Interviewer: The target is a hemerythrin-like domain-containing protein from Planctomycetia: MSPDPSELTFHKIQEQHRRLADLLKRIETLLERRSGPPQEVVQLLGQLGDQLVKHFETEETGGYFTEALLHAPQLVARANALMLQHPKMTQRSRELGGAADPETSPEAWWEQTRERFAAFRAELHEHERAEDGLIQEVYMRDIGSHD

The starting design is a 73-residue minibinder: SEELQKYIDSYEKNKKETKKLLKAIAKILAKIADDDDDEDLEEELEELQELLAKYIRKAHKDRKRIIAYKRRQ

Backbone model:
């Protein structure tokens, strides 16, 4: 007998968050060192993109938003807007390694990549905070409504 | 009771439609991630998102009817 899909989805999302946090930290460490062949950090940036695609698909299809929206349908426009951000973030994650410009020095490439990664990490953090805020608003409303 | 079961059946039907729409939306979002200039995909997404809102509202109404029925017992 399989567990309820919503419970599996919540556990899966938490596992994905832990894997993403670890990957982000590894990438940050390499970019701060600015040493060694760039192929390692480019490979990790690709893994980040792959993990984000899986994570967004799980959120979109696995019931993460469904239960909250069934309790608070007025939040559906916010959920739709958050899901619309997913393809843009996926595209930007795929661009973080950037094609080498023959005229870009290795030092400039490392700094540009570090800057792009920092900006993307901040955007991802804000996106995840907005998702958490939406979910928490549903539970806060249920408690505060006294129903 | 037959009235309660009618609301439960409607709730499950509308919830099932919501899940189907979310899967269709996810497929369109994946296509947009590969080609973000396709206006046909964006139009289809808007239509699916409007349908999602419709079925979520229906399921929410069913849920409230179930809760109200149980409180009267």
């Amino acid at each position: 007998m399989s567990p309820d899909p919503s419970e599996l989805t919540f556990h899966k999302i938490q596992e994905q968050h832990r894997r993403l946090a670890d990957l982000l930290k590894r990438i940050e460490t390499l970019l701060e060192r600015r040493s060694g062949p760039p192929q390692e950090v480019v490979q990790l940036l690709g893994q980040l993109g792959d993990q984000l695609v899986k994570h967004f698909e799980t959120e979109e299809t696995g019931g993460y938003f469904t239960e909250a929206l069934l309790h608070a349908p007025q939040l559906v426009a916010r959920a739709n807007a958050l899901m619309l951000q997913h393809p843009k973030m996926t595209q930007r994650s795929r661009e973080l390694g950037g094609a080498a410009d023959p005229e870009t020095s290795p030092e400039a490439w490392w700094e540009q990549t570090r800057e792009r990664f920092a900006a993307f990490r901040a955007e991802l953090h804000e996106h995840e905070r907005a998702e958490d805020g939406l979910i928490q608003e549903v539970y806060m409303r249920d408690i505060g409504s006294h129903d | 009771s037959e009235e309660l079961q009618k609301y439960i059946d409607s709730y499950e039907k509308n919830k099932k439609e919501t899940k189907k729409l979310l899967k269709a939306i996810a497929k369109i979002l994946a296509k947009i991630a590969d080609d973000d200039d396709d206006e046909d995909l964006e139009e289809e997404l808007e239509e699916l998102q409007e349908l999602l809102a419709k079925y979520i509202r229906k399921a929410h109404k069913d849920r409230k009817r179930i809760i109200a029925y149980k409180r009267r017992q």

How does it sit?

Designer: Its first helix lies against target Glu60, Met83 and Pro87, and its second against target Leu69, Pro73, Val76 and Asn80. All structures here are modeled, so every effect on binding is a prediction, not a measurement.

Interviewer: Each round alters the best binder so far, the incumbent. What about glutamine 49 to histidine?

Designer: Gln49 rests on target Asn80 and hydrogen-bonds to its backbone. The change is predicted to weaken binding. Histidine keeps the contact but loses the bond, the likely cost.

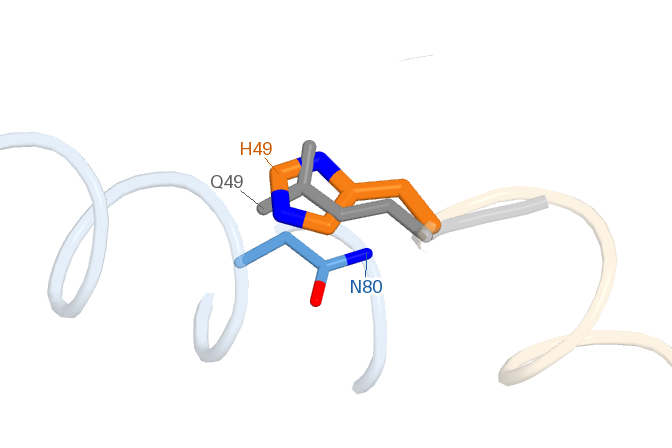
Glutamine 49 to histidine beside target Asn80, with the old side chain gray, the new orange and target residues blue. The close-ups each come from a single predicted structure, whose polar contacts are dashed; a bond that most other predictions lack is treated as absent in the text.

Interviewer: Isoleucine 32 to tryptophan, aspartate 35 to serine and glutamine 49 to asparagine?

Designer: Ile32 meets target Pro87 and Gln91, Gln49 meets Asn80, and Asp35 has no regular partner. Predicted affinity falls sharply. No reliable placement emerges, leaving the cause unclear.

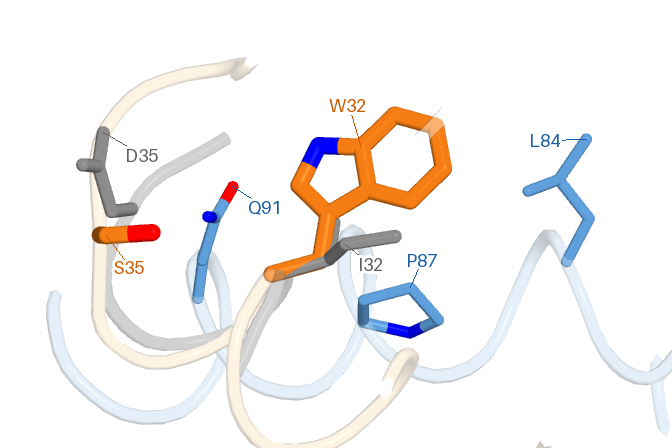
Isoleucine 32 to tryptophan and aspartate 35 to serine, near target Pro87 and Gln91.

Interviewer: Leucine 45, which grazes target Leu84, to phenylalanine?

Designer: That is predicted to destabilize the complex greatly. The ring settles against Leu84, but binder Gln49 loses its hydrogen bond, and Leu52 and Ala53 leave target Val76. The bulk may displace the second helix.

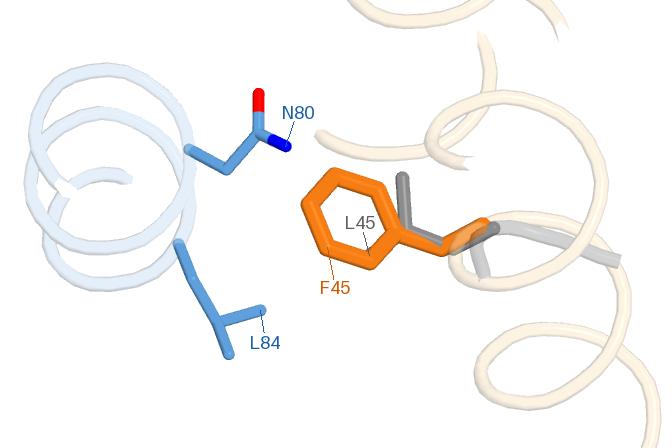
Leucine 45 to phenylalanine, with target Asn80 and Leu84.

Interviewer: Leucine 29 to glutamine?

Designer: Leu29 nestles among target Glu60, Met83 and Pro87. Predicted affinity is far lower, with no dependable arrangement. A polar amide probably suits this largely greasy patch poorly.

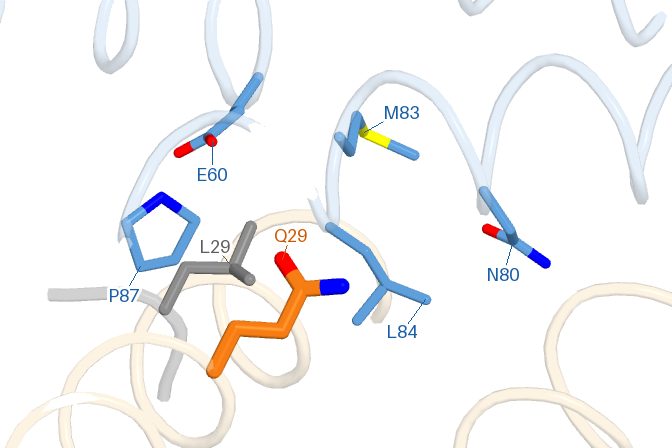
Leucine 29 to glutamine, among target Glu60, Met83 and Pro87.

Interviewer: Leucine 29 to arginine, aspartate 34 to threonine and glutamine 49 to leucine?

Designer: Besides the Leu29 and Gln49 contacts, this involves Asp34's salt bridge to target Arg94. Predicted affinity falls steeply, and the placement is uncertain. Burying a charge or removing polar bonds could contribute.

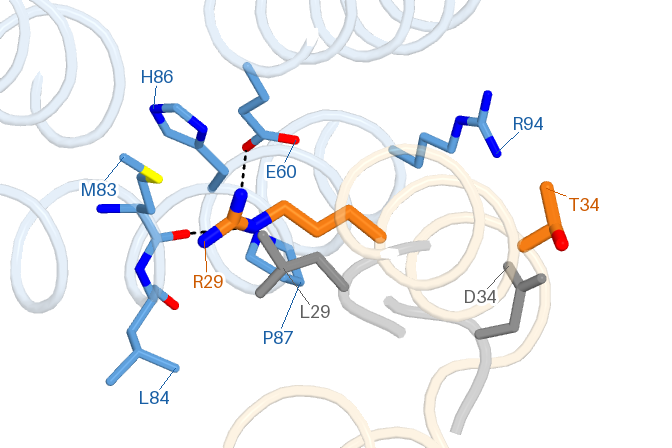
Leucine 29 to arginine and aspartate 34 to threonine, near target Met83 and Arg94.

Interviewer: Alanine 26 to isoleucine, with aspartates 34 and 35 to glutamate?

Designer: Ala26 lies against target Glu60, Asp34 pairs with target Arg94, and Asp35 is free. The set is predicted to weaken binding greatly. Without a trustworthy structure, crowding at position 26 is only a guess.

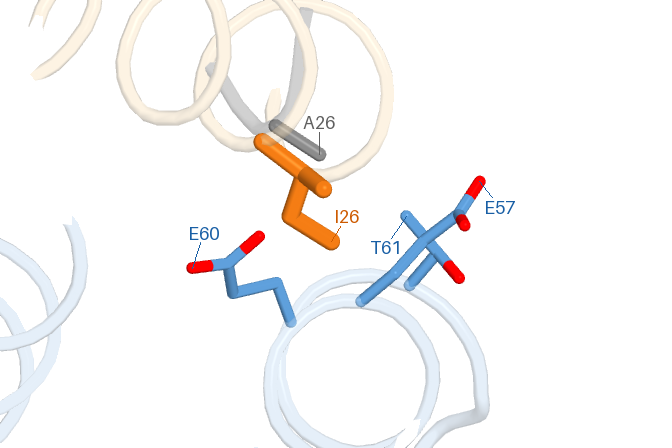
Alanine 26 to isoleucine, overlaid on the earlier pose beside target Glu60 and Thr61.

Interviewer: And just alanine 26 to methionine, at that Glu60 contact?

Designer: Predicted affinity is much lower. The binder finds no clear seat, suggesting there is little room for a long side chain.

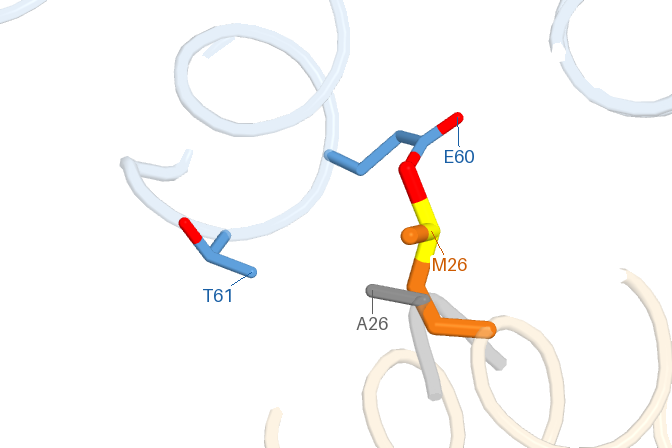
Alanine 26 to methionine, beside target Glu60 and Thr61.

Interviewer: Isoleucine 32 to phenylalanine, glutamine 49 to tyrosine and arginine 57 to phenylalanine?

Designer: On the target, Ile32 meets Pro87 and Gln91, Gln49 meets Asn80, and Arg57 skims Pro73. This is predicted to destabilize the complex severely. Each ring finds a contact, but hydrogen bonds to target Gln91 and Asn80 vanish, which may outweigh the packing.

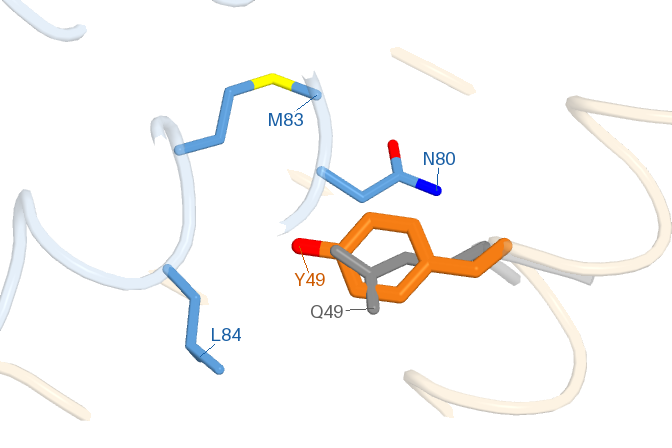
Glutamine 49 to tyrosine, with target Asn80, Met83 and Leu84.

Interviewer: Alanine 33 to glutamate?

Designer: Ala33 touches target Pro87 and Thr90, and its backbone bonds to Gln91. Predicted affinity falls a long way. Glutamate bridges to target Arg94, but the backbone bond goes and packing around target Val76 rearranges, apparently a poor trade.

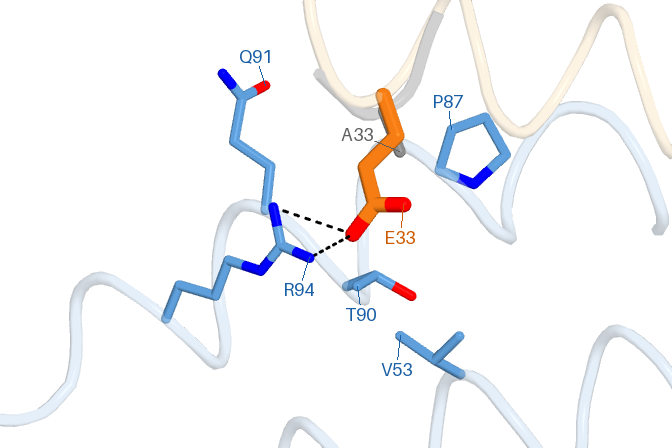
Alanine 33 to glutamate, near target Pro87, Gln91 and Arg94.

Interviewer: Aspartate 36, in the loop against target Gln91, to arginine?

Designer: Predicted affinity is about unchanged, so the starting design remains the incumbent. Arginine adds a salt bridge to target Glu95, perhaps too exposed to water to matter.

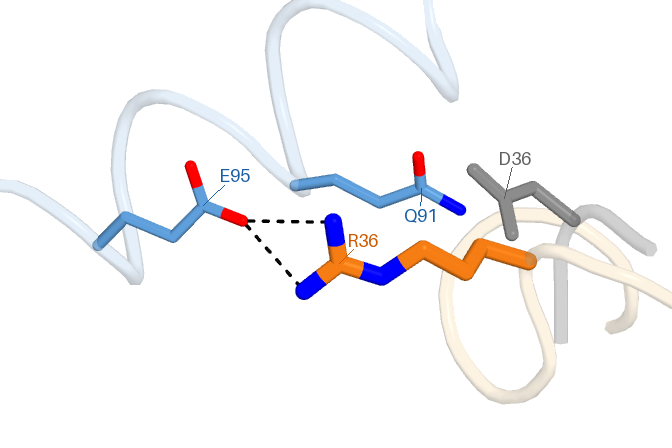
Aspartate 36 to arginine, with target Gln91 and Glu95.

Interviewer: Leucine 22 to arginine, alanine 26 to lysine and arginine 63 to glutamate?

Designer: They contact target Met83, Glu60 and His71 respectively, the last with a hydrogen bond. The round is predicted to weaken binding drastically. No convincing pose results, possibly because long, charged residues replace close nonpolar packing.

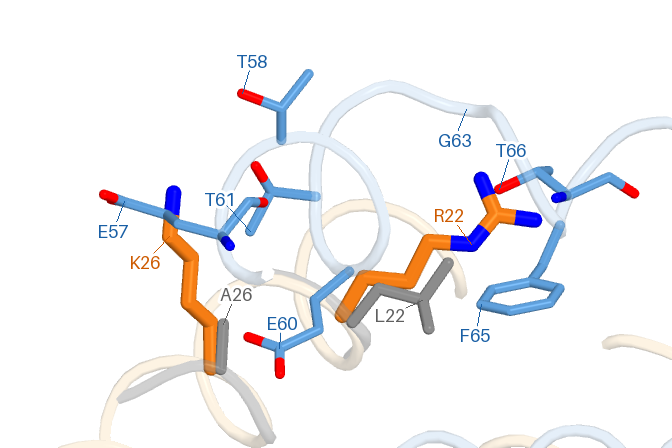
Leucine 22 to arginine and alanine 26 to lysine, overlaid on the earlier pose near target Glu60 and Phe65.

Interviewer: Leucine 29 to valine, glutamine 49 to serine and isoleucine 56 to phenylalanine?

Designer: On the target, Leu29 covers the Met83 patch, Gln49 holds Asn80, and Ile56 touches Leu69 and Pro73. Predicted affinity is far lower. The geometry is unresolved, so I can't separate shrinking two residues from enlarging another.

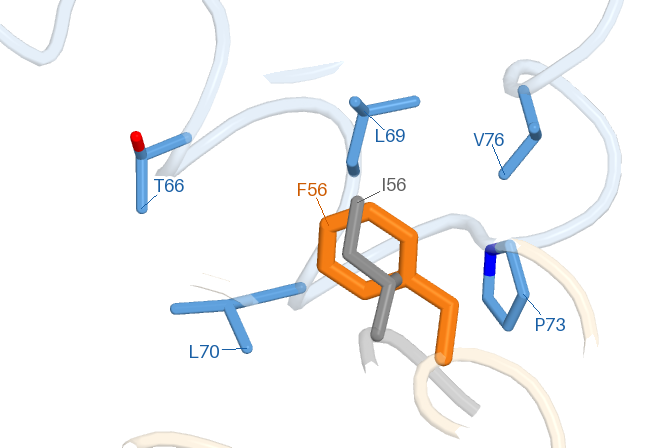
Isoleucine 56 to phenylalanine, among target Leu69, Pro73 and Val76.

Interviewer: Alanine 59, which brushes target Leu70, to glycine?

Designer: Predicted affinity rises, and Gly59 is carried forward. It still only brushes Leu70, while binder Tyr11 now packs there and binder Leu22 leaves target Met83. The helices may settle differently, though the contacts don't clearly explain the gain.

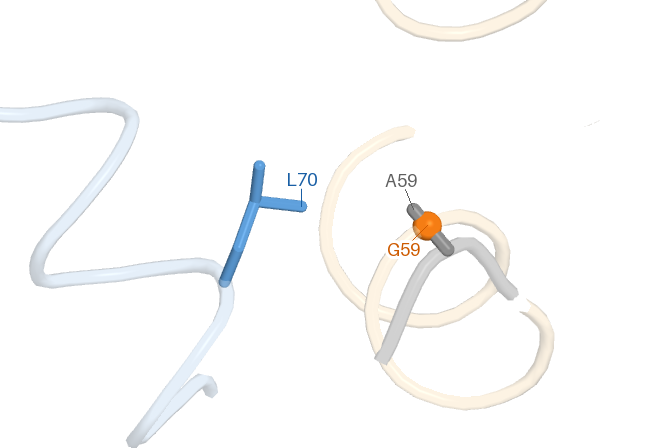
Alanine 59 to glycine, beside target Leu70.

Interviewer: Lysine 16 to alanine, alanine 33 to phenylalanine and leucine 52 to glutamine?

Designer: Lys16 has no lasting contact, Ala33 meets target Pro87, Thr90 and Gln91, and Leu52 meets target Val76. This is predicted to destabilize the complex greatly. The binder shifts, Phe33 reaches target Lys88 but lacks the backbone bond, and Gln52 loses Val76. Bulk and lost nonpolar packing may both matter.

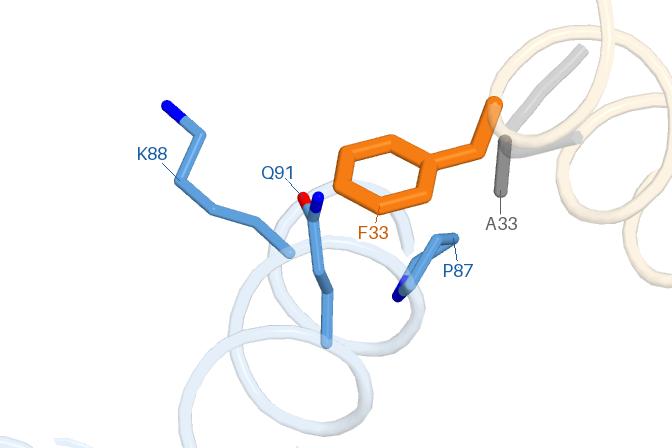
Alanine 33 to phenylalanine near target Pro87, Lys88 and Gln91, with the old binder overlaid on the new pose.

Interviewer: Threonine 18 to valine, leucine 22 to isoleucine and isoleucine 56 to valine?

Designer: Thr18 and Leu22 sit loosely near target Thr66, while Ile56 contacts target Leu69, Leu70 and Pro73. The trio is predicted to strengthen binding and joins the incumbent. On the target, Val18 now engages Thr66, Ile22 fits against Glu60, Phe65 and Met83, and Val56 covers Leu69, Pro73 and Val76. Closer nonpolar fit probably outweighs contacts lost at binder positions 29 and 32, but no single change can take the credit.

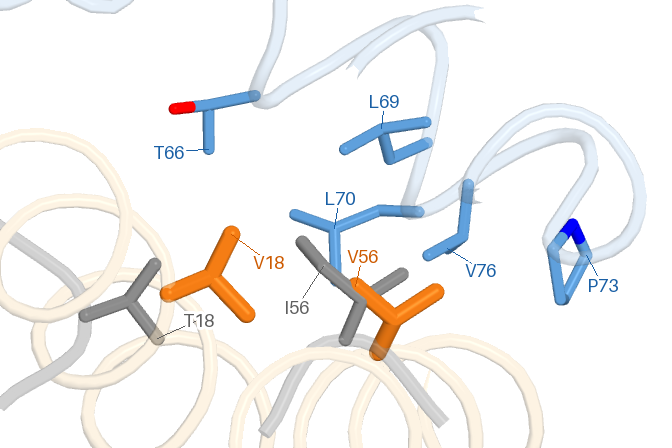
Isoleucine 56 to valine and threonine 18 to valine, with target Thr66, Leu69 and Val76.

Interviewer: Alanine 33, now touching only target Pro87, to methionine?

Designer: Predicted affinity holds roughly level, and alanine stays. Methionine also reaches target Lys88, seemingly a peripheral contact worth little.

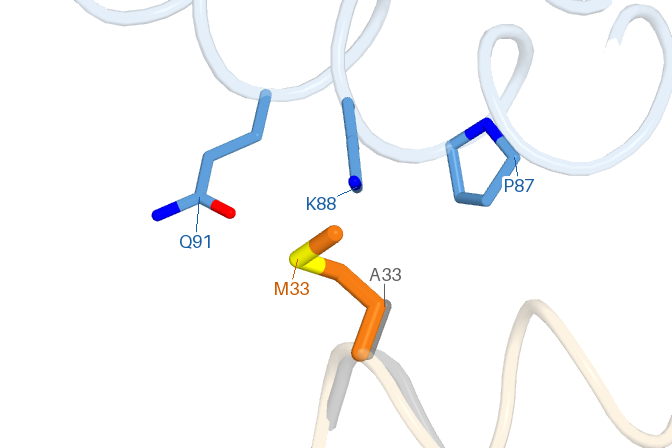
Alanine 33 to methionine, near target Pro87 and Lys88.

Interviewer: Valine 18 to isoleucine, alanine 26 to serine and leucine 52 to isoleucine?

Designer: On the target, Val18 meets Thr66, Ala26 meets Glu60, and Leu52 now skims Val76 and Asn80. Predicted affinity falls sharply. Ile18 adds target Leu70 and Ser26 hydrogen-bonds to Glu60, while binder Lys23 leaves target Thr61. These contacts hardly explain so large a drop.

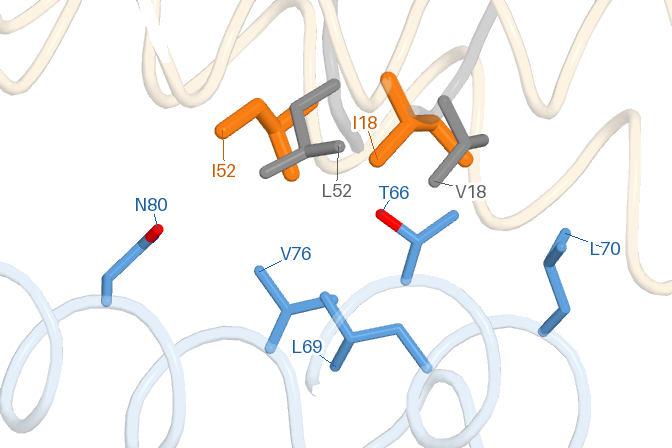
Valine 18 to isoleucine and leucine 52 to isoleucine, with target Thr66, Leu70 and Val76.

Interviewer: Isoleucine 22, against target Glu60, Phe65 and Met83, to asparagine?

Designer: That is predicted to weaken binding greatly. The binder moves, and Asn22 hydrogen-bonds to target Thr66, which apparently cannot replace the hydrophobic packing.

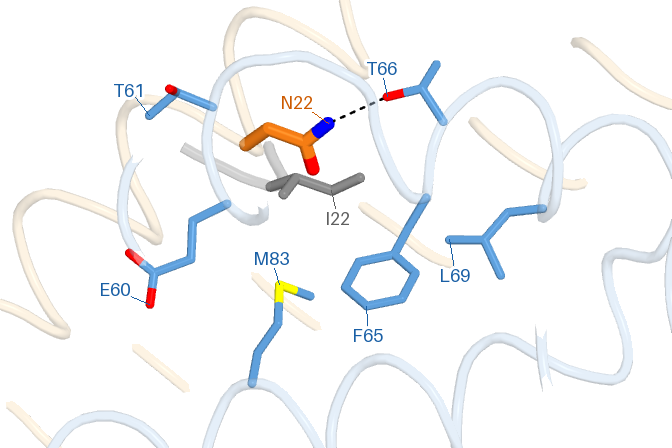
Isoleucine 22 to asparagine, among target Phe65, Thr66 and Met83.

Interviewer: Leucine 29 to isoleucine, arginine 57 to glutamine and arginine 63 to lysine?

Designer: On the target, Leu29 touches Met83 and Leu84, Arg57 grazes Pro73, and Arg63 bonds to His71 and Asp142. Predicted affinity is much the same, so the incumbent stands. Ile29 adds target Pro87 and Gln57 closes on Pro73, perhaps offsetting the bonds Lys63 fails to make.

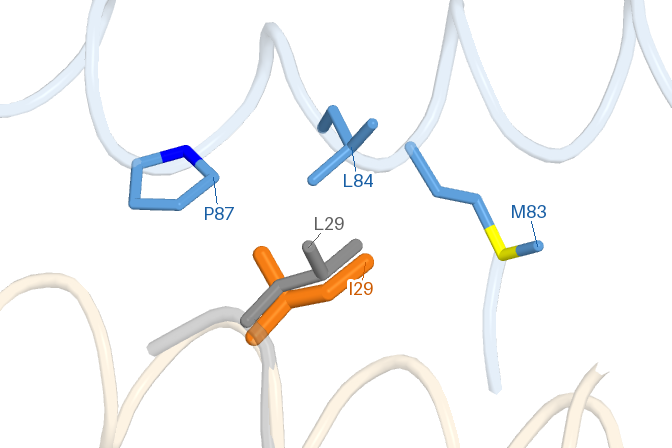
Leucine 29 to isoleucine, with target Met83, Leu84 and Pro87.

Interviewer: Which design comes out best?

Designer: The one carrying Val18, Ile22, Val56 and Gly59. Its modeled interface is confident, and its predicted affinity is far higher than at the start: SEELQKYIDSYEKNKKEVKKLIKAIAKILAKIADDDDDEDLEEELEELQELLAKYVRKGHKDRKRIIAYKRRQ

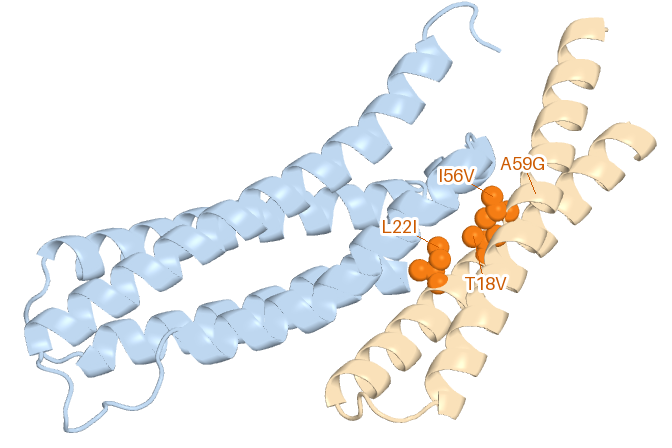
The final complex, with the target pale blue, the binder pale orange and changed side chains as orange spheres.

Interviewer: What does this target want from a binder?

Designer: The predictions favor modest aliphatic side chains at the center: Ile22 against target Phe65 and Met83, Leu29 or possibly isoleucine against target Met83 and Leu84, Val18 on target Thr66, and Val56 among target Leu69, Pro73 and Val76. They favor small residues at binder positions 26 and 59.

Around that core, the preferred model has polar links from binder Tyr11 and Lys15 to target Glu67, from His60 to the backbone of target Leu70 and His71, and from Arg63 to target His71 and Asp142. Gln49 stays against target Asn80.

The predictions argue against polar residues at binder positions 22 and 29, extra bulk at 26 and 45, and glutamate at 33. A new salt bridge or hydrogen bond alone is no reason to expect tighter binding.